The target is an extensin-like C-terminal domain-containing protein, or possibly one domain of it, and the binder is a nanobody. Every structure and outcome described here is computed, not measured.

Target sequence: MKPWLCAAGVELRDAVTTWYPDRRTTSDGWLGDARHAARKSDHNPDSTGCVRAIDIDSRLDSSEGLSVYLADQIRICAKTDKRISYVIHNGMIASRILNFKWRKYSGFNKHTKHIHVSFTKAGDKDGRAFDIPLLGGKI

Starting nanobody: EVQLVESGGGLVQAGESLRLSCAASGSTFNIKAMGWYRQPPGKQREGVAAIMNNGITLYAESVKGRFAISKANAKNTVYLQMNSLRPEDTAVYYCKVEQGVRSYWGQGTQVTVSS

Co-folded model of the target and the binder:
Amino acid sequence: MKPWLCAAGVELRDAVTTWYPDRRTTSDGWLGDARHAARKSDHNPDSTGCVRAIDIDSRLDSSEGLSVYLADQIRICAKTDKRISYVIHNGMIASRILNFKWRKYSGFNKHTKHIHVSFTKAGDKDGRAFDIPLLGGKI
Amino acid sequence: EVQLVESGGGLVQAGESLRLSCAASGSTFNIKAMGWYRQPPGKQREGVAAIMNNGITLYAESVKGRFAISKANAKNTVYLQMNSLRPEDTAVYYCKVEQGVRSYWGQGTQVTVSS
């Protein structure tokens, strides 16, 4: 089995890099490590090798704090884009199951150094651009 | 297709506890999340709590610390333990399941909390 990132994850990560080409990437990720393999995580491949999560480093440019706006725009996009399952950033989570309202995230990792985005199966082979203003989408 | 059966609703006094159950049956593999909404009288349906396949739990602020969500994976069943119930918790409680891009809803169970 050879792991592969879902098309929606590839598109979102590439769009962030296109609009912020000098961003930090040290906290970027997609494929889970051995720790992730022992538990359920969208960073782990499914039986076909599909990985349905990315981490986007929170430092997009020198202005700091821009990641909070990006995470919120991803959340808003997800209300009409079925490819997004949930978003975690700065101790908060917005998920499809609870209609993408921001709620306190109960996990130990507060996700301050990156934005975690998980995708649905609808994003496996659907790499259409996301309608996200900071990534060139409509206002 | 996924079928959902809720149980455990009823009439209780303020300060008491109630435990709701929602059992999923049918084509239940790859369920990603299970949760509860409620519709208070004359109000819109609102999210209450959810648990994801990876163990993440979510709560509405109004129930945090009083309600606890859990699941029994072998039974495809989600539970909502509702402690310290208040009259404002009175609502029809609906189970919701996310499987891929599809959502499934239960028929609802009435919870009534008298003062």

Residues are numbered sequentially along each chain, without an antibody numbering scheme. The site spans target strands carrying Tyr86 and Ile93 and a loop carrying Arg96, Ile97 and Leu98, with several lysines nearby. At the start, the binder's Ala33 and Ala50 rest against this loop, while its Tyr37 and Lys96 hydrogen-bond to the backbone of target Ile97. The binder's CDR2 also covers target Tyr86, Ile93 and Tyr105.

## Trial 1: position 98

Binder Glu98, in CDR3, is mutated to Trp, and predicted affinity decreases sharply. The glutamate lies against target Arg96 and Ile97, whereas the tryptophan variant cannot be placed on the target with confidence. A bulky indole may simply not fit beside this loop. The starting sequence remains the working design.

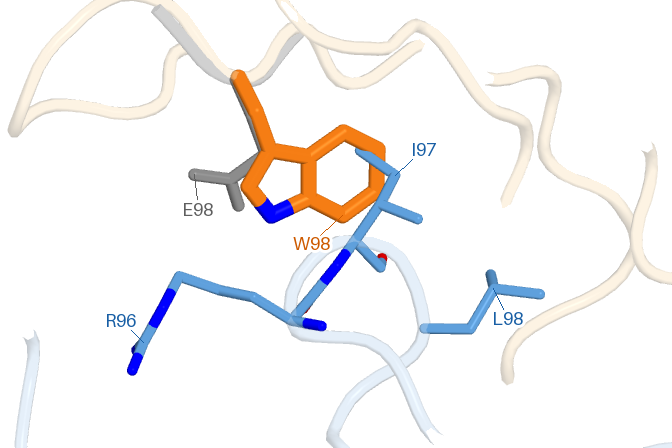
Glu98 to Trp, laid onto the earlier pose near target Arg96, Ile97 and Leu98, with the old side chain gray, the new one orange and target residues blue. These views use one predicted model apiece and draw its polar contacts as dashes; the discussion ignores those that don't recur across predictions.

## Trial 2: position 50

Ala50 to Glu, in the binder's CDR2, is strongly disfavored by the calculation. The alanine's methyl group touches target Ile97 and Leu98, and with glutamate no reliable binding arrangement emerges. A longer, charged side chain probably crowds this hydrophobic spot and is costly to remove from water. Ala50 stays.

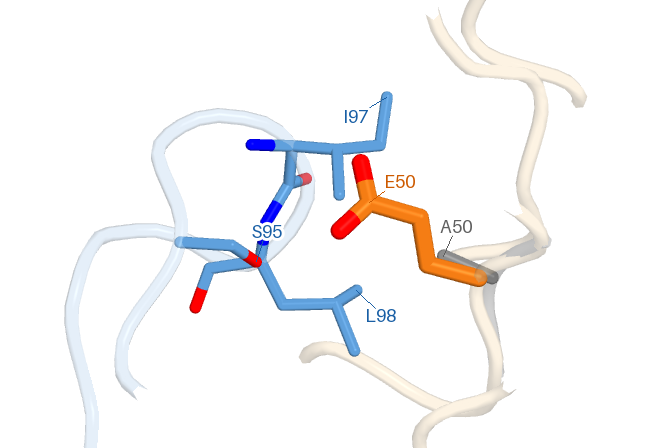
Ala50 to Glu, overlaid on the earlier pose beside target Ser95, Ile97 and Leu98.

## Trial 3: position 52

With binder Met52 changed to Tyr, the modelled interaction gets weaker. The CDR2 methionine packs against target Tyr86; tyrosine keeps that contact and adds target Ser95 and Ile97. Elsewhere, binder Lys32 forms a salt bridge with target Asp42, and binder Glu98 trades its packing on target Ile97 for a hydrogen bond to that residue's backbone. These gains do not explain the decline, though the rigid ring may fit awkwardly. The mutation is dropped.

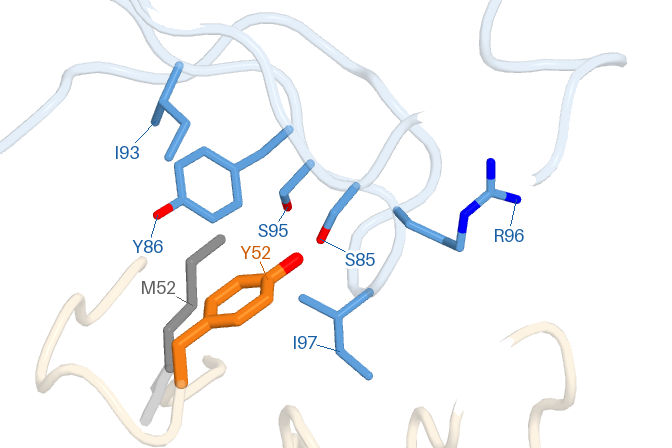
Met52 to Tyr among target Tyr86, Ile93, Ser95 and Ile97.

## Trial 4: position 30

Asn30 to Leu, in the binder's CDR1, leaves predicted affinity about the same. Either side chain only grazes target Lys121, so extra hydrophobic surface seems to have little to act on. The working design keeps Asn30.

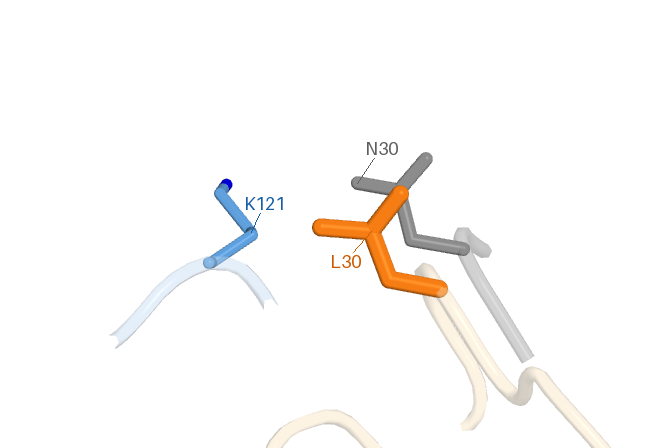
Asn30 to Leu near target Lys121.

## Trial 5: position 97

Binder Val97 becomes Pro, and the modelled interaction gets much weaker. This CDR3 valine hardly contacts target Ile97, yet the proline variant has no dependable pose. The cause may lie in the backbone: proline lacks an amide hydrogen and restricts the chain, which could displace the flanking binder residues Lys96 and Glu98, both in contact with the target. Val97 is retained.

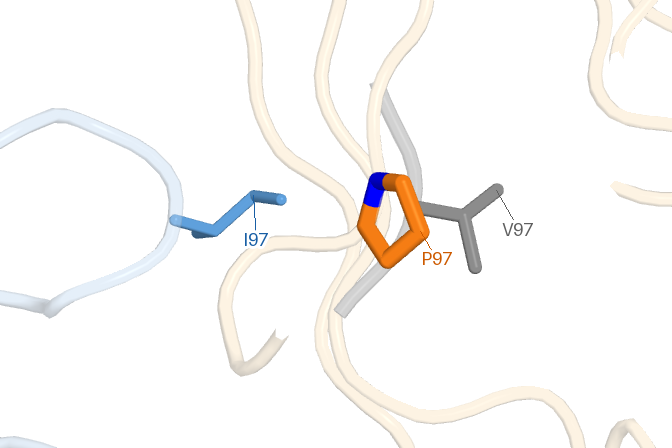
Val97 to Pro, superimposed on the earlier pose next to target Ile97.

## Trial 6: position 58

Mutating binder Leu58 to Ala, in CDR2, brings a large decrease in predicted affinity. Leucine packs against target Ile93 and Leu98, while alanine touches only target Arg103. Binder Met52 also shifts from target Tyr86 to Ile97, and binder Thr57 gains a hydrogen bond to target Ser106. The likely cost is leaving a hydrophobic patch uncovered, and the working design is unchanged.

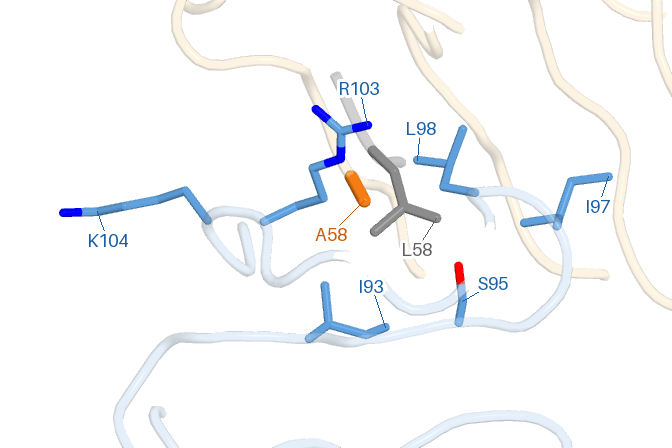
Leu58 to Ala, with target Ile93, Leu98 and Arg103.

## Trial 7: position 58

Binder Leu58 to Met is favored by the calculation. Methionine preserves the packing on target Ile93 and Leu98 and extends it to target Ser95 and Arg103. A salt bridge also appears between binder Lys32 and target Asp42, along with a hydrogen bond from the backbone of binder Thr57 to target Ser106. A longer, flexible nonpolar chain appears to cover this patch more fully. Met58 enters the working design.

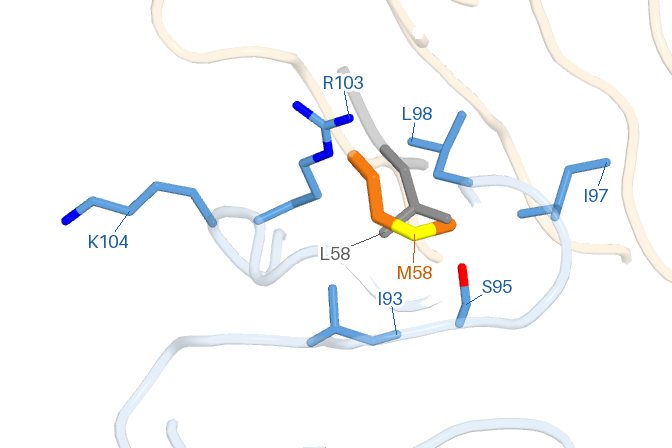
Leu58 to Met, with target Ile93, Ser95, Leu98 and Arg103.

## Trial 8: position 32

Changing binder Lys32 to Arg, in CDR1, makes no appreciable difference to the modelled interaction. Both residues form a salt bridge with target Asp42, suggesting that either positive group can serve. Lys32 stays.

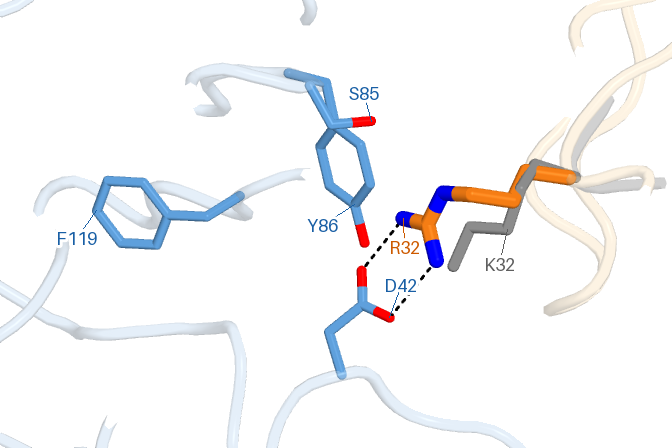
Lys32 to Arg near target Asp42, Ser85 and Tyr86.

## Trial 9: position 100

Binder Gly100, in CDR3, is replaced by Asp, and predicted affinity increases. Glycine has no lasting contact with the target. Aspartate packs against target Lys121 and hydrogen-bonds to its backbone, at the start of a short helix. A compact carboxylate is a good acceptor for backbone amides, and the lysine-rich surroundings may also suit its charge. Asp100 is carried forward.

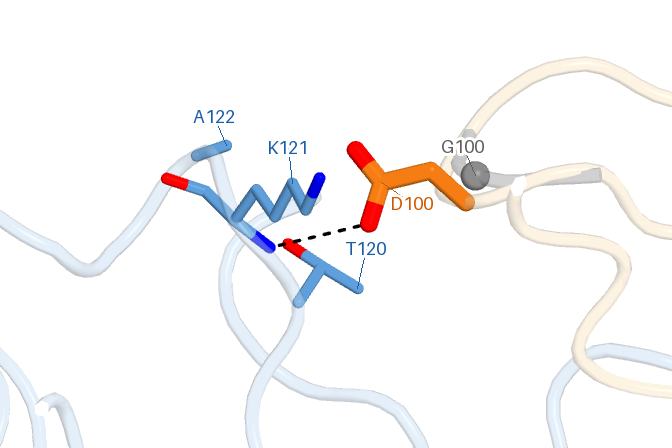
Gly100 to Asp beside target Thr120, Lys121 and Ala122.

## Trial 10: positions 53 and 98

Two binder mutations come together, Asn53 to Asp in CDR2 and Glu98 to Gln in CDR3, and the modelled interaction gets stronger. Where Asn53 only brushes target Lys40, Asp53 packs against it, placing a negative charge near a positive one. Gln98 keeps the contact with target Arg96 and exchanges packing on target Ile97 for a hydrogen bond to its backbone; unlike a carboxylate, an amide can donate such bonds as well as accept them. Neither mutation is tested alone, so the gain belongs to the pair, and both join the working design.

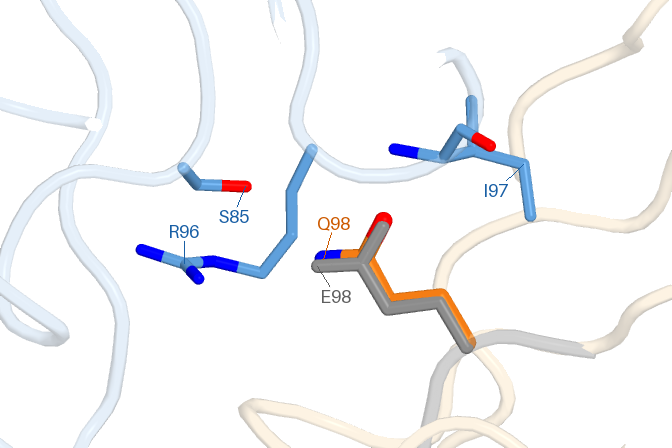
Glu98 to Gln, with target Ser85, Arg96 and Ile97.

## Trial 11: position 101

Predicted affinity holds roughly steady when binder Val101, in CDR3, becomes Thr. The two side chains have nearly the same shape, and both pack against target Lys82 and Thr120. Swapping a methyl for a hydroxyl seems to matter little here, and Val101 remains.

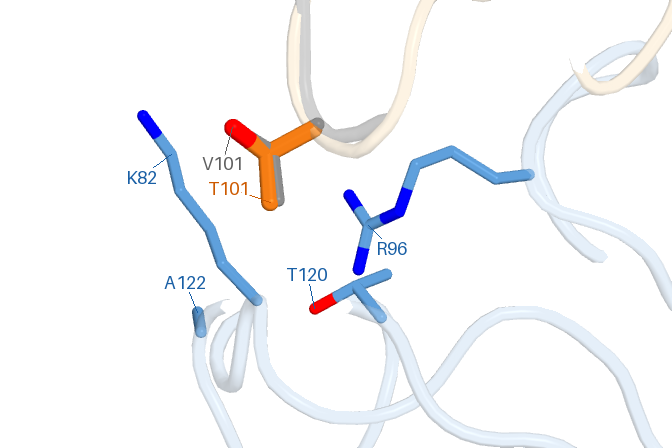
Val101 to Thr near target Lys82, Arg96 and Thr120.

## Trial 12: position 32

Binder Lys32 to Arg is tried on the updated working design, and the calculation shows no real preference. The salt bridge to target Asp42 persists. Binder Thr57 loses a hydrogen bond to target Ser106, and binder Gln98 packs on target Ile97 instead of bonding to its backbone, with no evident net effect. The lysine is kept.

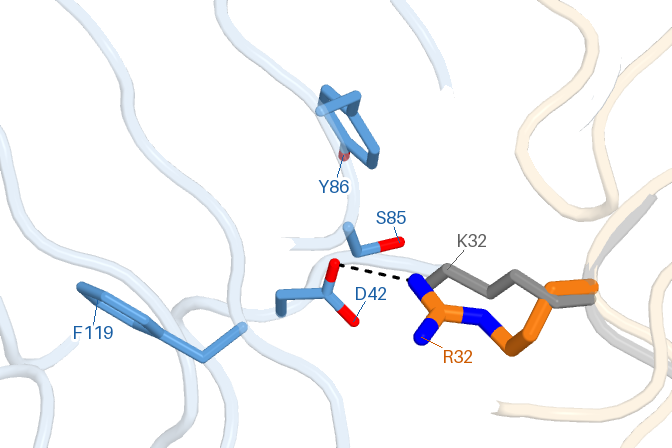
Lys32 to Arg, with target Asp42, Tyr86 and Phe119.

## Trial 13: position 52

For binder Met52 to Leu, the modelled interaction is essentially unchanged. Leucine packs against target Tyr86 as methionine does, and binder Lys96 picks up a hydrogen bond to target Asn99. Set beside the tyrosine result, this suggests that a medium-sized aliphatic chain suits the position better than a large ring. Met52 stays.

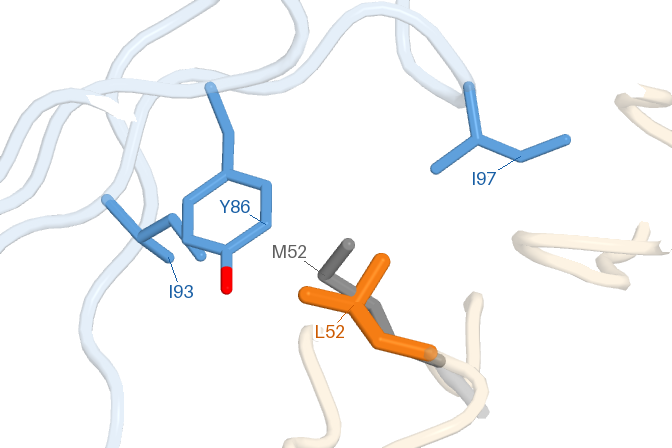
Met52 to Leu beside target Tyr86, Ile93 and Ile97.

## Trial 14: position 102

Binder Arg102 to Leu, in CDR3, is neither favored nor disfavored by the calculation. Neither side chain makes sustained contact with the target, which probably explains why removing the charge matters so little. The mutation is not adopted.

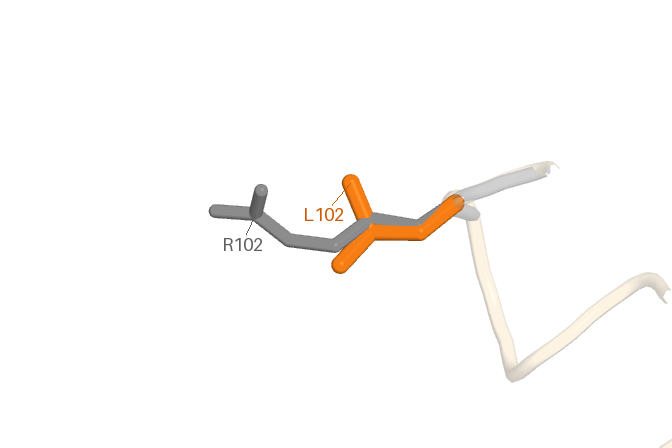
Arg102 to Leu, with no target residue close enough to be drawn.

## Trial 15: position 33

Replacing binder Ala33 with Lys, in CDR1, greatly decreases predicted affinity. Alanine sits against target Ile97, and the lysine variant yields no trustworthy pose. As at position 50, a long charged chain is probably hard to accommodate where a methyl group meets the hydrophobic loop. Ala33 is retained.

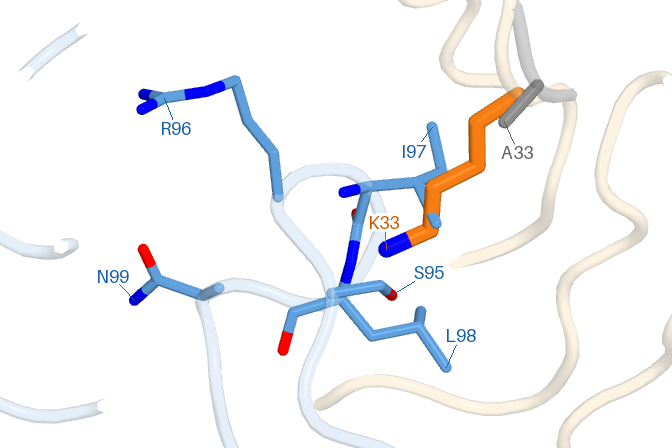
Ala33 to Lys, laid onto the earlier pose along target Ser95 to Asn99.

## Trial 16: position 100

Binder Asp100 is mutated to Thr, and the modelled interaction becomes far weaker. In the working design, aspartate touches target Thr120 and Lys121 and bonds to the Lys121 backbone. With threonine, the complex is no longer modelled confidently. Lost contacts alone seem insufficient to explain this, since the earlier glycine designs bind in the models without them; threonine's branching near the backbone may also disturb CDR3. Asp100 stays.

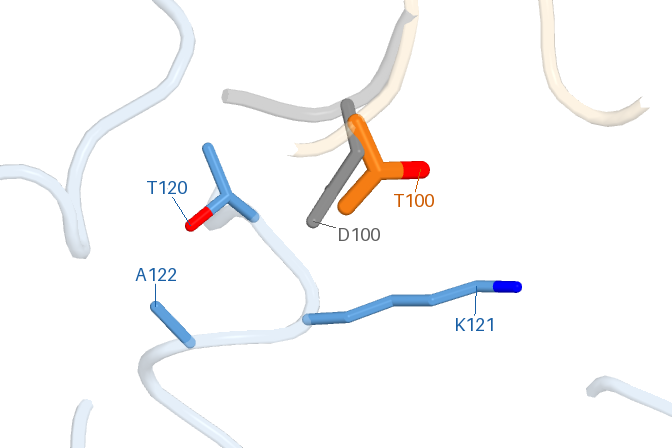
Asp100 to Thr, overlaid on the earlier pose near target Thr120, Lys121 and Ala122.

## Trial 17: positions 50 and 100

The binder combination of Ala50 to Lys and Asp100 to Leu is heavily disfavored by the calculation. No convincing pose remains to replace the alanine's packing on target Ile97 and Leu98 or the aspartate's hold on target Thr120 and Lys121. Lysine could crowd the hydrophobic loop, and leucine's side chain cannot hydrogen-bond. Either or both may be responsible, and neither is kept.

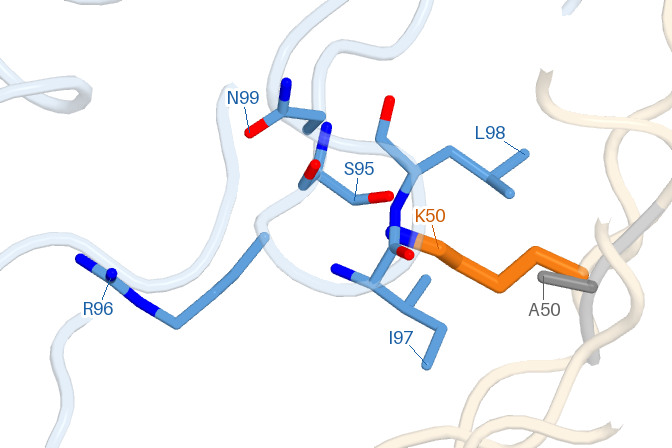
Ala50 to Lys, superimposed on the earlier pose by target Ser95, Ile97 and Leu98.

## Trial 18: positions 30 and 32

Asn30 to Gly together with Lys32 to Arg, both in the binder's CDR1, leaves predicted affinity about level. Glycine gives up the asparagine's marginal contact with target Lys121, while arginine maintains the salt bridge to target Asp42. Binder Gln98 again switches from bonding to the backbone of target Ile97 to packing on that residue. Both positions appear tolerant of these swaps, and the working design stands.

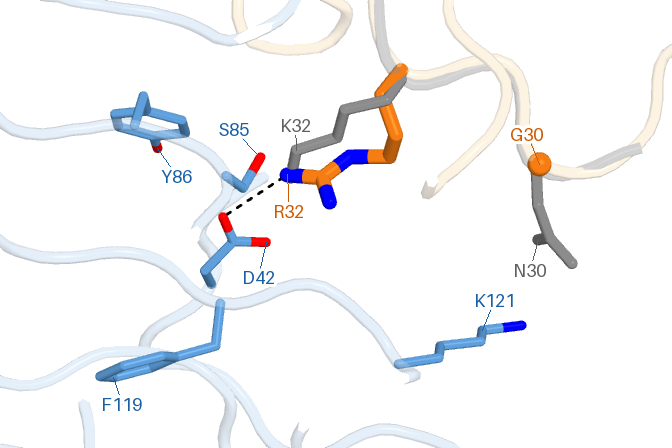
Lys32 to Arg and Asn30 to Gly, with target Asp42, Tyr86 and Lys121.

## The overall design

The best design is the one reached in trial 10, carrying Asn53 to Asp, Leu58 to Met, Glu98 to Gln and Gly100 to Asp. Its predicted affinity is far higher than the starting nanobody's, and its interface is modelled with confidence.

Final nanobody: EVQLVESGGGLVQAGESLRLSCAASGSTFNIKAMGWYRQPPGKQREGVAAIMDNGITMYAESVKGRFAISKANAKNTVYLQMNSLRPEDTAVYYCKVQQDVRSYWGQGTQVTVSS

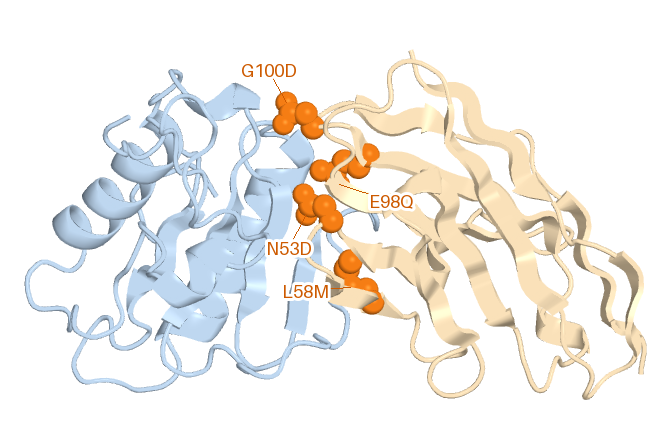
The whole final complex, with the target pale blue, the binder pale orange and side chains that differ from the start as orange spheres.

## What this target wants

The predictions favor a close fit around target Ile97 and Leu98. Binder positions 33 and 50 suit small alanines, while binder Tyr37, Lys96 and Gln98 hydrogen-bond to the Ile97 backbone, although Tyr37 and Lys96 are never varied. Binder position 58 needs a sizeable nonpolar chain over target Ile93 and Leu98, with methionine preferred to leucine. At binder position 52, methionine or leucine serves against target Tyr86.

Around this core, the calculations favor Asp100 on the binder against the backbone of target Lys121, and binder Asp53, by target Lys40, as a pair with Gln98. Lysine and arginine at binder position 32 do equally well opposite target Asp42. Binder positions 30, 101 and 102 tolerate the replacements tried but gain nothing from them.

The binder changes to avoid, by these predictions, are long charged chains at 33 and 50, large aromatic rings at 52 and 98, truncation at 58, proline at 97 and threonine at 100.